# Fitting a minibinder to a bacterial plasmid stabilization protein

The surface that the binder covered was a stretch of β-sheet and its neighboring loops, crowded with lysines and arginines. These side chains end in positive charges, but their long stems also offer nonpolar surface, and a few leucines and valines lay among them. The target, which may be one domain of a bacterial plasmid stabilization protein, faced a 94-residue minibinder that met it mainly through four strands.

Target sequence: MRLVITEKAEKDLAGLDRRTSQRIRDAFDVMITNVNMVDLKKLKGTRDRWRLRVGDYRVLLQIVGDEATVYALRVKHRKEAYK

Starting binder: DKKYVNIDVTVFGGWVDVEIEDPNGKDDVLGYRLYNIDEVAEIIANEVKEFIKENLGIDLSDEFVEEIKEEVKKAIEELVEEGKEQVVIYVDLN

The predicted pose of the binder on its target:
Amino acid sequence: MRLVITEKAEKDLAGLDRRTSQRIRDAFDVMITNVNMVDLKKLKGTRDRWRLRVGDYRVLLQIVGDEATVYALRVKHRKEAYK
Amino acid sequence: DKKYVNIDVTVFGGWVDVEIEDPNGKDDVLGYRLYNIDEVAEIIANEVKEFIKENLGIDLSDEFVEEIKEEVKKAIEELVEEGKEQVVIYVDLN
Repeated sequence: MRLVITEKAEKDLAGLDRRTSQRIRDAFDVMITNVNMVDLKKLKGTRDRWRLRVGDYRVLLQIVGDEATVYALRVKHRKEAYK
Repeated sequence: DKKYVNIDVTVFGGWVDVEIEDPNGKDDVLGYRLYNIDEVAEIIANEVKEFIKENLGIDLSDEFVEEIKEEVKKAIEELVEEGKEQVVIYVDLN
């Protein structure tokens, strides 16, 4: 399994403090090595889009078929609405 | 004790991506090609209705589902037209 972090996802990660960014990158390494050890959920309505949860962060992924290539598309913070 | 859901909406690469989360940490994640804002918002609102029914035991009225649809549509419009990165809708069920 191979990981590609897109330019947009790299910009997302660059906007986080260094420890948080590294924690997410470490989670990517865990996912690639052992997919059963990460919080991964497929998006309903899609063929190949998935969400990885890392603490308060969510990573949008696309997993491409028989090449087993995973694209990290976006990294976003879990956000609660104002009341 | 509180009953609510958060609907976290983002648009990226011609797709709308949604995470629905309740107070107990149960979630559902959705993704649709954004071919028609009204139609996609309707699909999302119906998925929110089903999520709320399954996880919180509340069967929303058609009128309330329509209100959710309008909020989702507004959120998608803000993401597409105003360049927002993320919009969260709070649905109060108390």

Every verdict on binding was a prediction drawn from a modeled interface, with neither structures nor outcomes measured. At each step, a script changed the parent sequence, meaning the best design so far, and the variant was compared with that parent.

## The binder's first and second strands

The first step put serine in place of Thr10, on the first strand, and predicted affinity was higher. Threonine had rested against the target's Lys76. Serine kept that contact and added a hydrogen bond, perhaps because its hydroxyl could turn more freely without the neighboring methyl group. The lysine also switched its salt bridge from the binder's Asp8 to Asp17. Ser10 was carried forward.

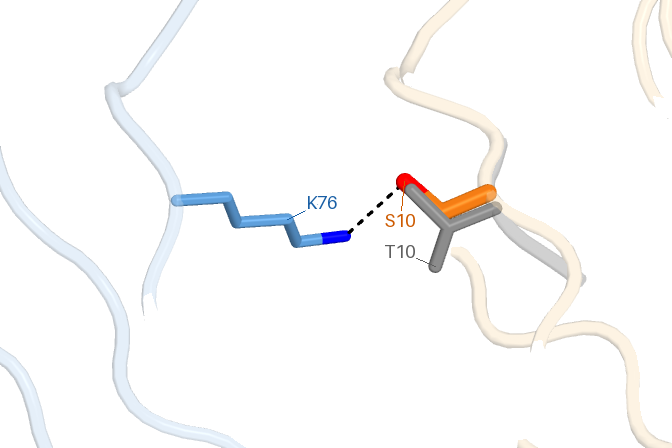
Serine in place of Thr10 beside the target's Lys76, with the old side chain gray, the new one orange and the target's residues blue. The close-ups each come from a single predicted structure, whose polar contacts are dashed; the description keeps to bonds found in a majority of the models.

Next came tyrosine in place of Asp17, on the second strand, a change the calculation favored. The aspartate's salt bridge to target Lys76 gave way to a ring that lay against the target's Leu43, Arg49 and Leu60, with a hydrogen bond to Arg49. Covering this partly nonpolar patch apparently outweighed losing both the charge pair and the hydrogen bond from binder Ser10. Tyr17 joined the parent sequence.

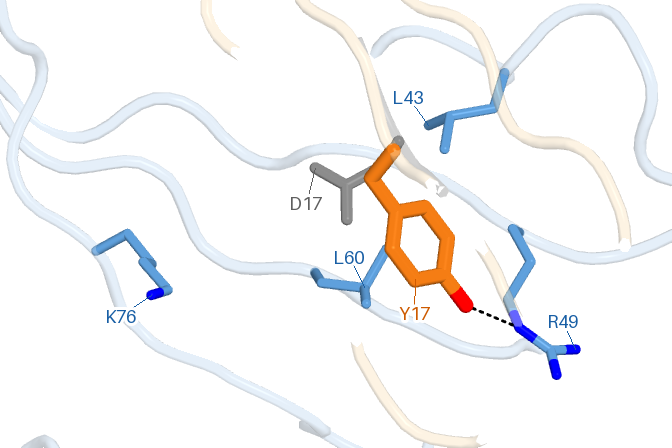
Tyrosine in place of Asp17, with the target's Leu43, Arg49, Leu60 and Lys76.

## Across the binder's sheet

With glutamine in place of Tyr32, on the third strand, predicted affinity was about the same. The tyrosine had leaned on the target's Gly45, whereas glutamine found no lasting partner. That contact seemed to contribute little, and the parent sequence kept its tyrosine.

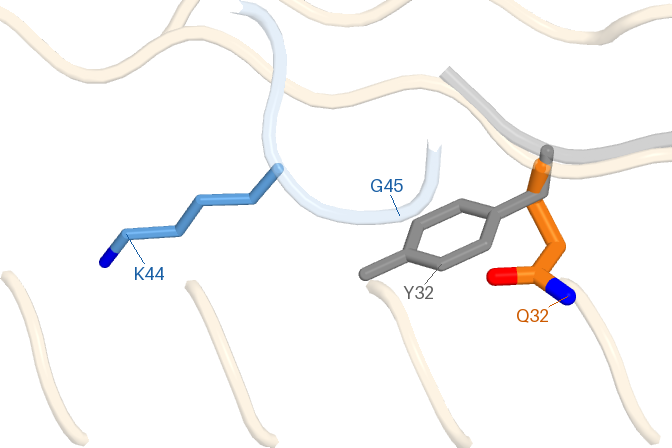
Glutamine in place of Tyr32, near the target's Lys44 and Gly45.

Phenylalanine in place of Tyr90, on the fourth strand, was neither favored nor disfavored. Without its hydroxyl, the ring touched the target's Ala81 and Lys83 instead of Tyr82. The end of the target chain appeared to accommodate either ring, and the change was not kept.

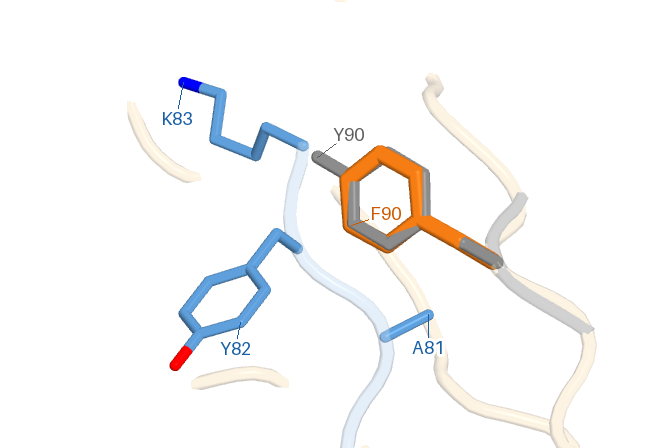
Phenylalanine in place of Tyr90, alongside the target's Ala81, Tyr82 and Lys83.

The following step combined lysine in place of Phe12, on the first strand, with arginine in place of Tyr90. Predicted affinity was much lower. Phe12 had lain against the target's Lys8 and Arg74, and its replacement brought a positive charge close to that arginine. Binder Arg90 held no stable contact, while binder Glu85 lost its salt bridges to target Arg74 and Lys76. Repulsion from an already positive surface was a plausible cause, though neither change could be blamed alone. Both were dropped.

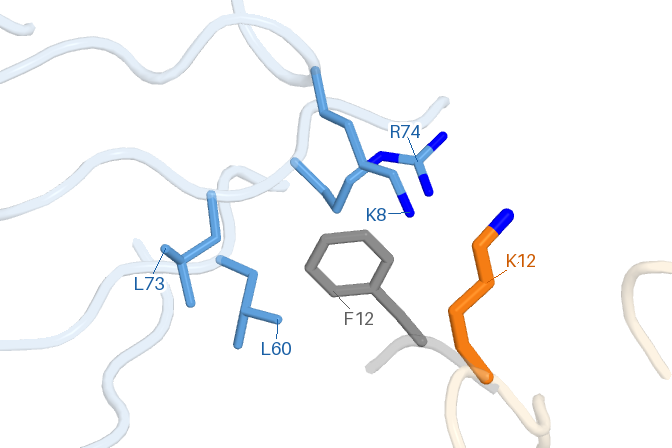
Lysine in place of Phe12, among the target's Lys8, Leu60, Leu73 and Arg74.

Tryptophan in place of Leu30, on the third strand, left predicted affinity essentially level. Both side chains pressed against the target's Lys44, so the larger ring system reached no new partner. The leucine stayed.

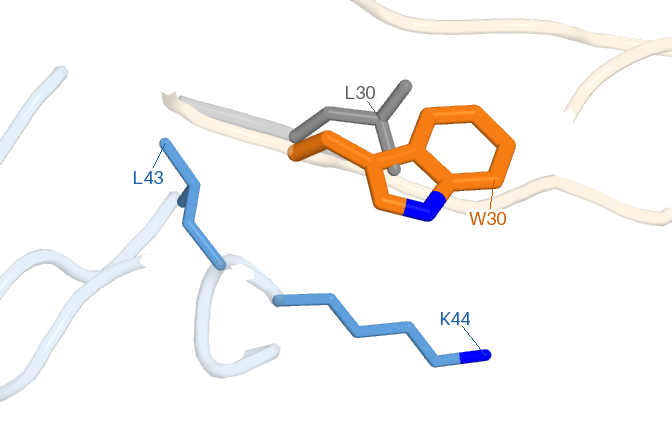
Tryptophan in place of Leu30, next to the target's Leu43 and Lys44.

On the first strand, glutamine in place of Asn6 made no real difference to the calculation. Asparagine had only grazed the target's Glu80 and Ala81. The longer amide settled against Ala81 and hydrogen-bonded to the target backbone at Lys79 and Ala81, while binder Glu85 lost its salt bridge to target Lys76. The contacts did not clearly explain why the new bonds brought no gain, and the parent sequence stood.

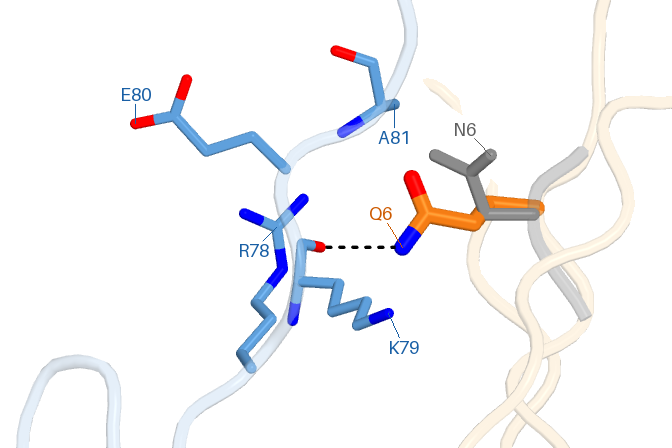
Glutamine in place of Asn6, by the target's Arg78, Lys79, Glu80 and Ala81.

Glycine in place of Lys2, in a loop, was tried together with tyrosine in place of Trp15, on the second strand. Predicted affinity hardly moved. Neither residue at position 2 engaged the target consistently. The tyrosine preserved tryptophan's contact with target Thr46 and added one with Arg49, suggesting that one aromatic residue could stand in for another here. Neither change was retained.

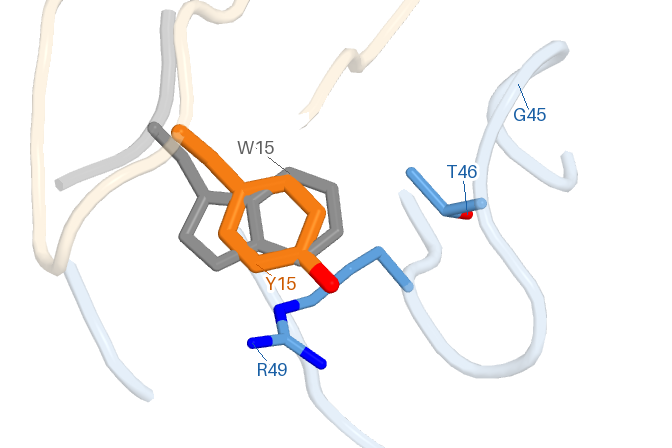
Tyrosine in place of Trp15, near the target's Gly45, Thr46 and Arg49.

Leucine in place of Trp15 was favored by the calculation. Where tryptophan had rested on the target's Thr46, leucine merely brushed Leu43, Thr46 and Arg49. Its neighbors shifted too: binder Phe12 left target Lys8 and gained contact with Arg58 and Val59, and binder Ser10 recovered its hydrogen bond to target Lys76, although binder Tyr17 lost some contacts. A compact nonpolar residue may have let the surrounding side chains seat better. Leu15 entered the parent sequence.

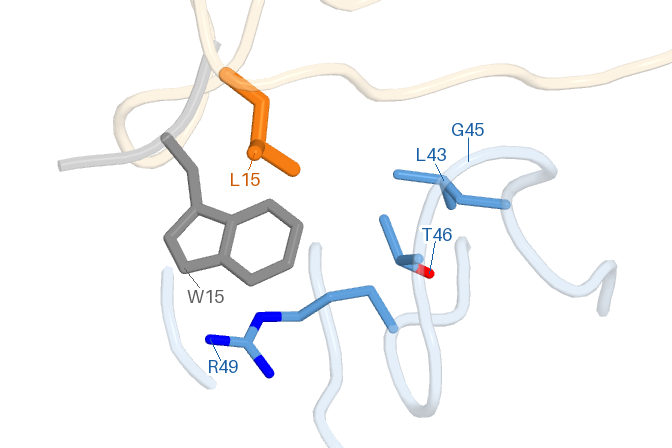
Leucine in place of Trp15, with the target's Leu43, Gly45, Thr46 and Arg49.

## The target's sheet around Arg58

When lysine was put in place of Glu19, on the second strand, predicted affinity was far lower. The glutamate had formed salt bridges with the target's Arg51 and Arg58. The variant could not be placed reliably on the target, so its contacts were unknown, but a positive charge facing these arginines would be expected to repel them. The change was discarded.

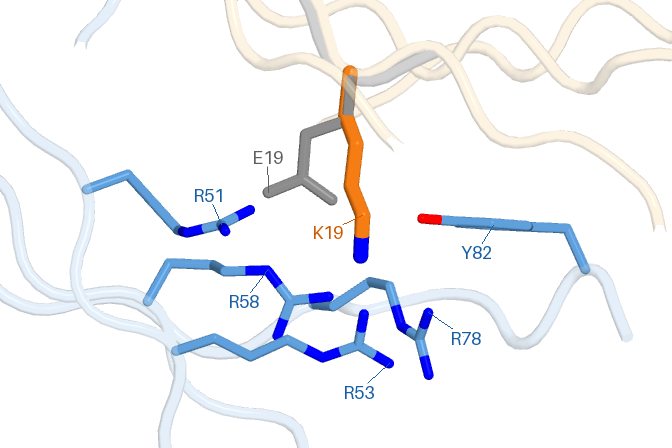
Lysine in place of Glu19, with the variant laid onto the parent's pose near the target's Arg51, Arg53, Arg58 and Arg78.

Leucine in place of Phe12, paired with glutamate in place of Tyr32, was disfavored. By now the phenylalanine spanned the target's Arg58, Val59, Leu60, Arg74, Val75 and Lys76, of which leucine reached only Leu60, Arg74 and Lys76. Binder Glu32 scarcely met target Gly45. Since position 32 had tolerated glutamine, the reduced coverage at position 12 was the likelier cause, although this step did not separate them. The pair was set aside.

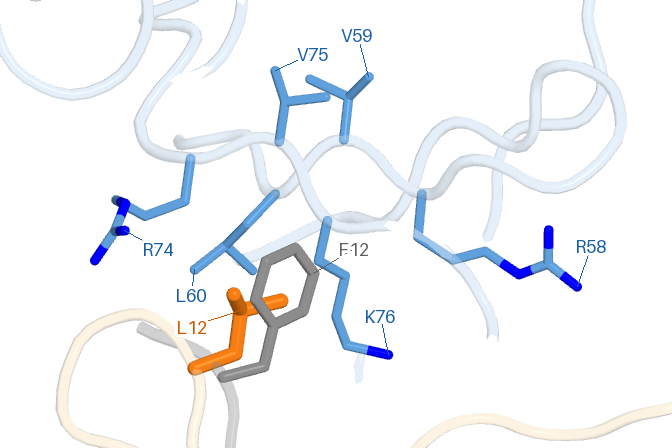
Leucine in place of Phe12, with the target's Arg58 to Leu60 and Arg74 to Lys76.

Glutamine in place of Leu15 gave much lower predicted affinity. Like leucine, it hardly reached the target, skimming only Arg49. However, binder Phe12 moved off the target's Arg58, Val59 and Leu60 and picked up Leu73. Given that tryptophan and tyrosine had been tolerated, position 15 seemed to need nonpolar bulk, possibly to support its neighbors, which a flexible amide supplied poorly. Leu15 remained.

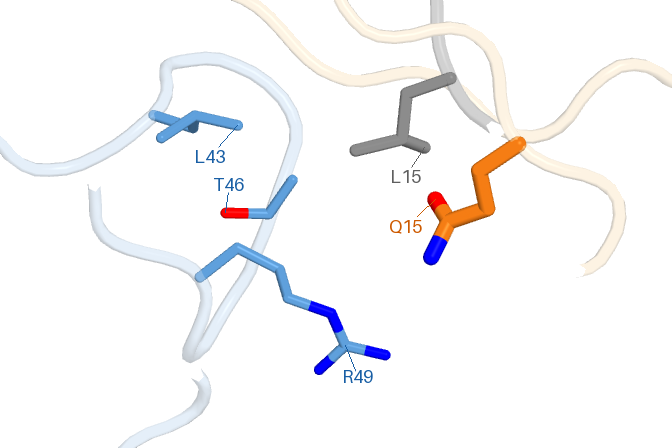
Glutamine in place of Leu15, beside the target's Leu43, Thr46 and Arg49.

Aspartate in place of Phe12 was disfavored by the calculation. The short acid formed a salt bridge with the target's Arg74 but gave up the rest of the patch that the ring had covered. A complementary charge apparently could not repay the loss of broad packing, and the parent sequence kept Phe12.

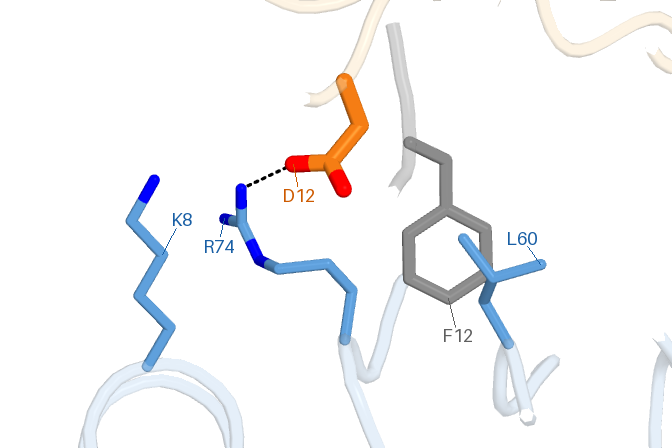
Aspartate in place of Phe12, with the old binder laid onto the new pose near the target's Lys8, Leu60 and Arg74.

Another step put isoleucine in place of Glu19 and tyrosine in place of Glu85, a loop residue. The calculation strongly disfavored the pair. Isoleucine still touched the target's Arg58 but could not form salt bridges with it or Arg51. Binder Glu85 had only brushed target Lys79, whereas the tyrosine lay on Arg74 and Lys76 and hydrogen-bonded to the backbone of Val75. The whole binder shifted, and its Phe12 lost part of its patch. The missing charge pairs may have been responsible, but the two changes were confounded, and neither was kept.

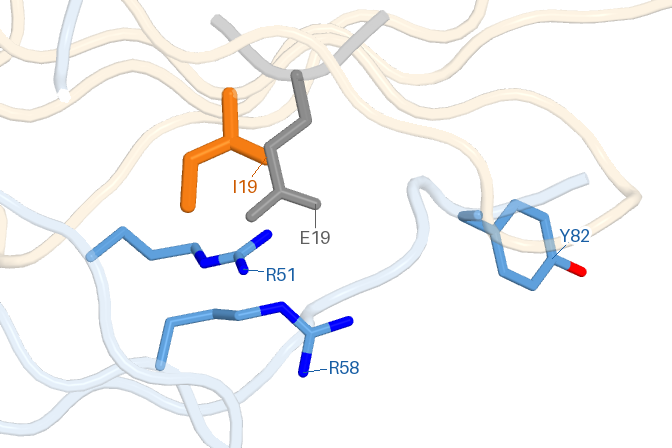
Isoleucine in place of Glu19, with the target's Arg51, Arg58 and Tyr82.

With leucine in place of Glu19 and tryptophan in place of Asp27, on the third strand, predicted affinity fell far below the parent's. Asp27 had paired with the target's Lys41 and Arg51, so this step removed acids from both sides of Arg51. No trustworthy arrangement of the complex emerged. Lost charge pairing was a reasonable inference, with the share due to Asp27 unknown, and both acids stayed in the parent sequence.

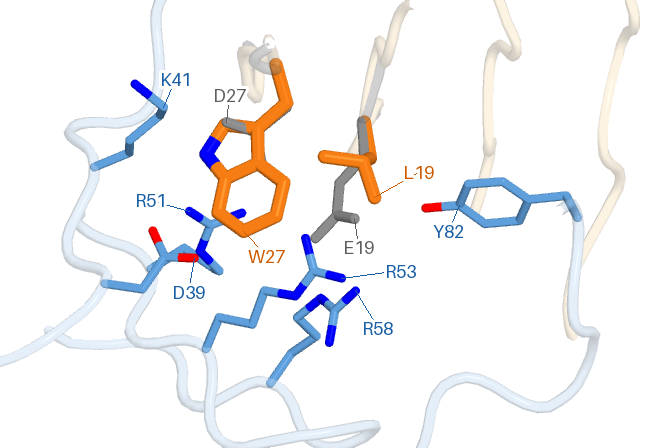
Tryptophan in place of Asp27 and leucine in place of Glu19, laid onto the parent's pose near the target's Lys41, Arg51, Arg53 and Arg58.

Arginine in place of Glu19 was heavily disfavored. As with lysine, the modeling gave no dependable placement. Exchanging the partner of target Arg51 and Arg58 for yet another arginine probably turned attraction into repulsion, and the change went no further.

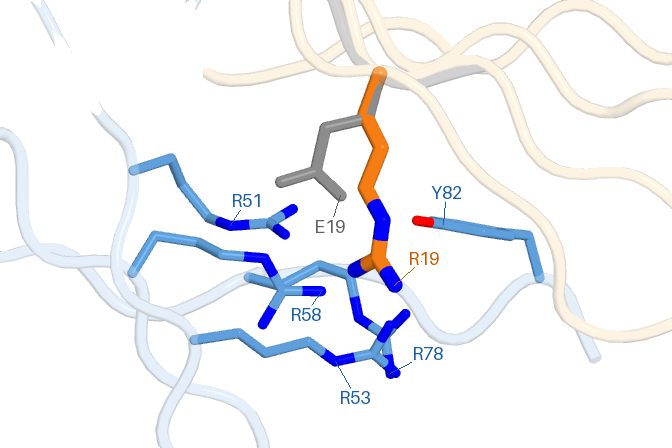
Arginine in place of Glu19, superimposed on the parent's pose beside the target's Arg51, Arg53, Arg58 and Arg78.

Then came aspartate in place of Glu19, and predicted affinity was much lower. The salt bridges to target Arg51 and Arg58 survived, but glutamate's packing against Arg58 did not, and binder Phe12 lost touch with the target's Arg58, Val59 and Val75. Charge alone was evidently insufficient. An acid shorter by one methylene may have reached the arginines only at the expense of nearby packing. Glu19 was retained.

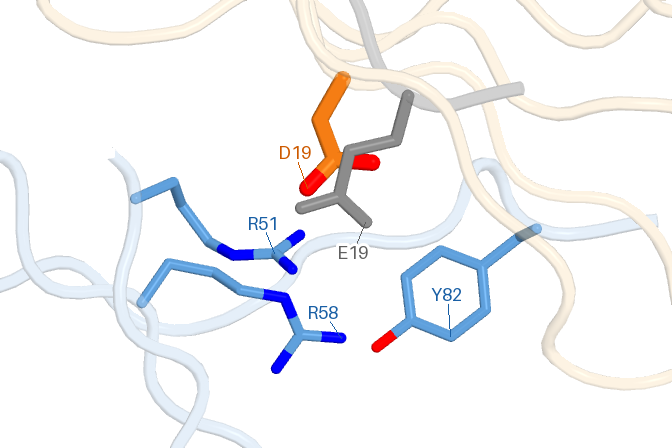
Aspartate in place of Glu19, facing the target's Arg51, Arg58 and Tyr82.

## The target's stretch from Arg74 to Lys79

Asparagine in place of Glu81, in the binder's second helix, came with glutamate in place of Gln86, in a loop. Predicted affinity was higher. Position 81 had no persistent target contact before or after. Glu86 kept glutamine's hydrogen bond to the backbone of target Lys79 and also nestled against that residue. Together the changes moved a negative charge toward the positive surface, which may have helped, though neither was tested alone. Both were carried forward.

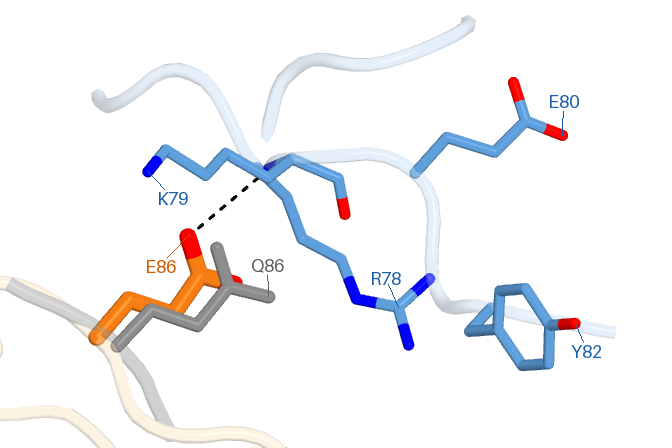
Glutamate in place of Gln86, near the target's Arg78, Lys79, Glu80 and Tyr82.

Glutamate in place of Phe12 was strongly disfavored by the calculation. It touched the target's Leu60 and formed salt bridges with Arg74 and Lys76, but lacked the ring's contacts with Arg58, Val59 and Val75. The binder's Asp8 and Glu19 also lost their salt bridges to target Arg78. As with aspartate, new charge pairs seemed a poor exchange for a broad aromatic face, and Phe12 stayed.

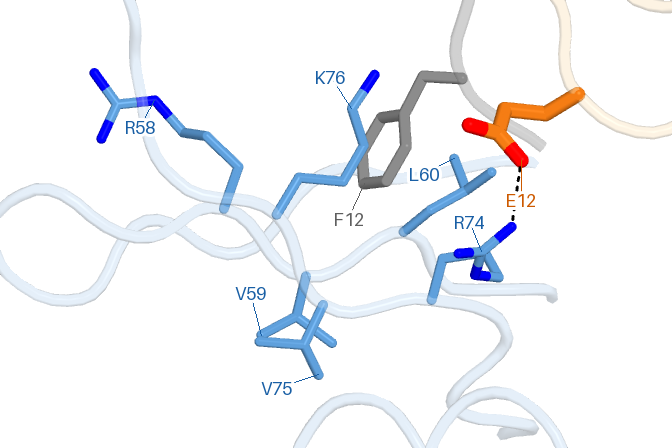
Glutamate in place of Phe12, among the target's Arg58, Val59, Leu60, Arg74, Val75 and Lys76.

## The whole interface

The best design carried serine in place of Thr10, leucine in place of Trp15, tyrosine in place of Asp17, asparagine in place of Glu81 and glutamate in place of Gln86. Its predicted affinity was far higher than the starting binder's, and its interface was modeled with confidence.

Final binder: DKKYVNIDVSVFGGLVYVEIEDPNGKDDVLGYRLYNIDEVAEIIANEVKEFIKENLGIDLSDEFVEEIKEEVKKAIEELVNEGKEEVVIYVDLN

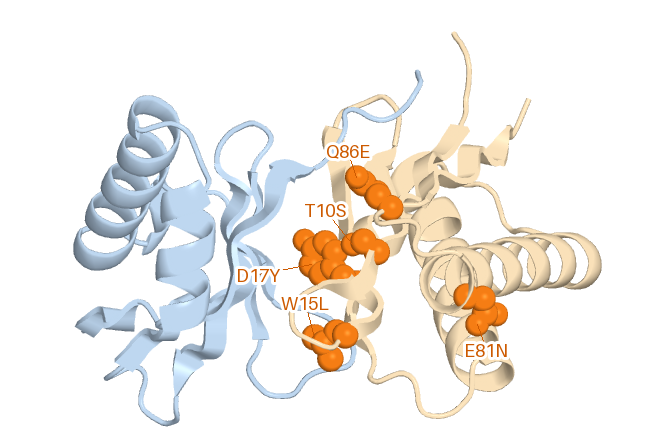
The final complex, with the target pale blue, the binder pale orange and the side chains that differ from the start shown as orange spheres.

Against this target, the predictions favored well-placed acids combined with aromatic packing. Binder position 19 called for glutamate, with both the charge and the reach to meet the target's Arg51, Arg58 and Arg78. Position 12 did best with phenylalanine spread across the target's sheet, and position 17 did better with tyrosine, which ended up against target Leu43, Arg51 and Lys76. Around them, the calculation preferred a small hydrogen-bonding serine at 10, a compact nonpolar leucine at 15, and Asn81 and Glu86 as a pair.

In the final model, the binder's Val29 and Gly31 made backbone hydrogen bonds with target Lys44, and the binder's Asp8, Glu21, Asp27, Asp28 and Glu47 supplied further salt bridges, although none of these was tested alone. The single changes tried at binder positions 6, 30, 32 and 90 mattered little. What the predictions argued against was adding positive charge at the interface, shortening or removing the acid at 19, putting a polar amide at 15, and giving up the ring at 12, even for a new salt bridge.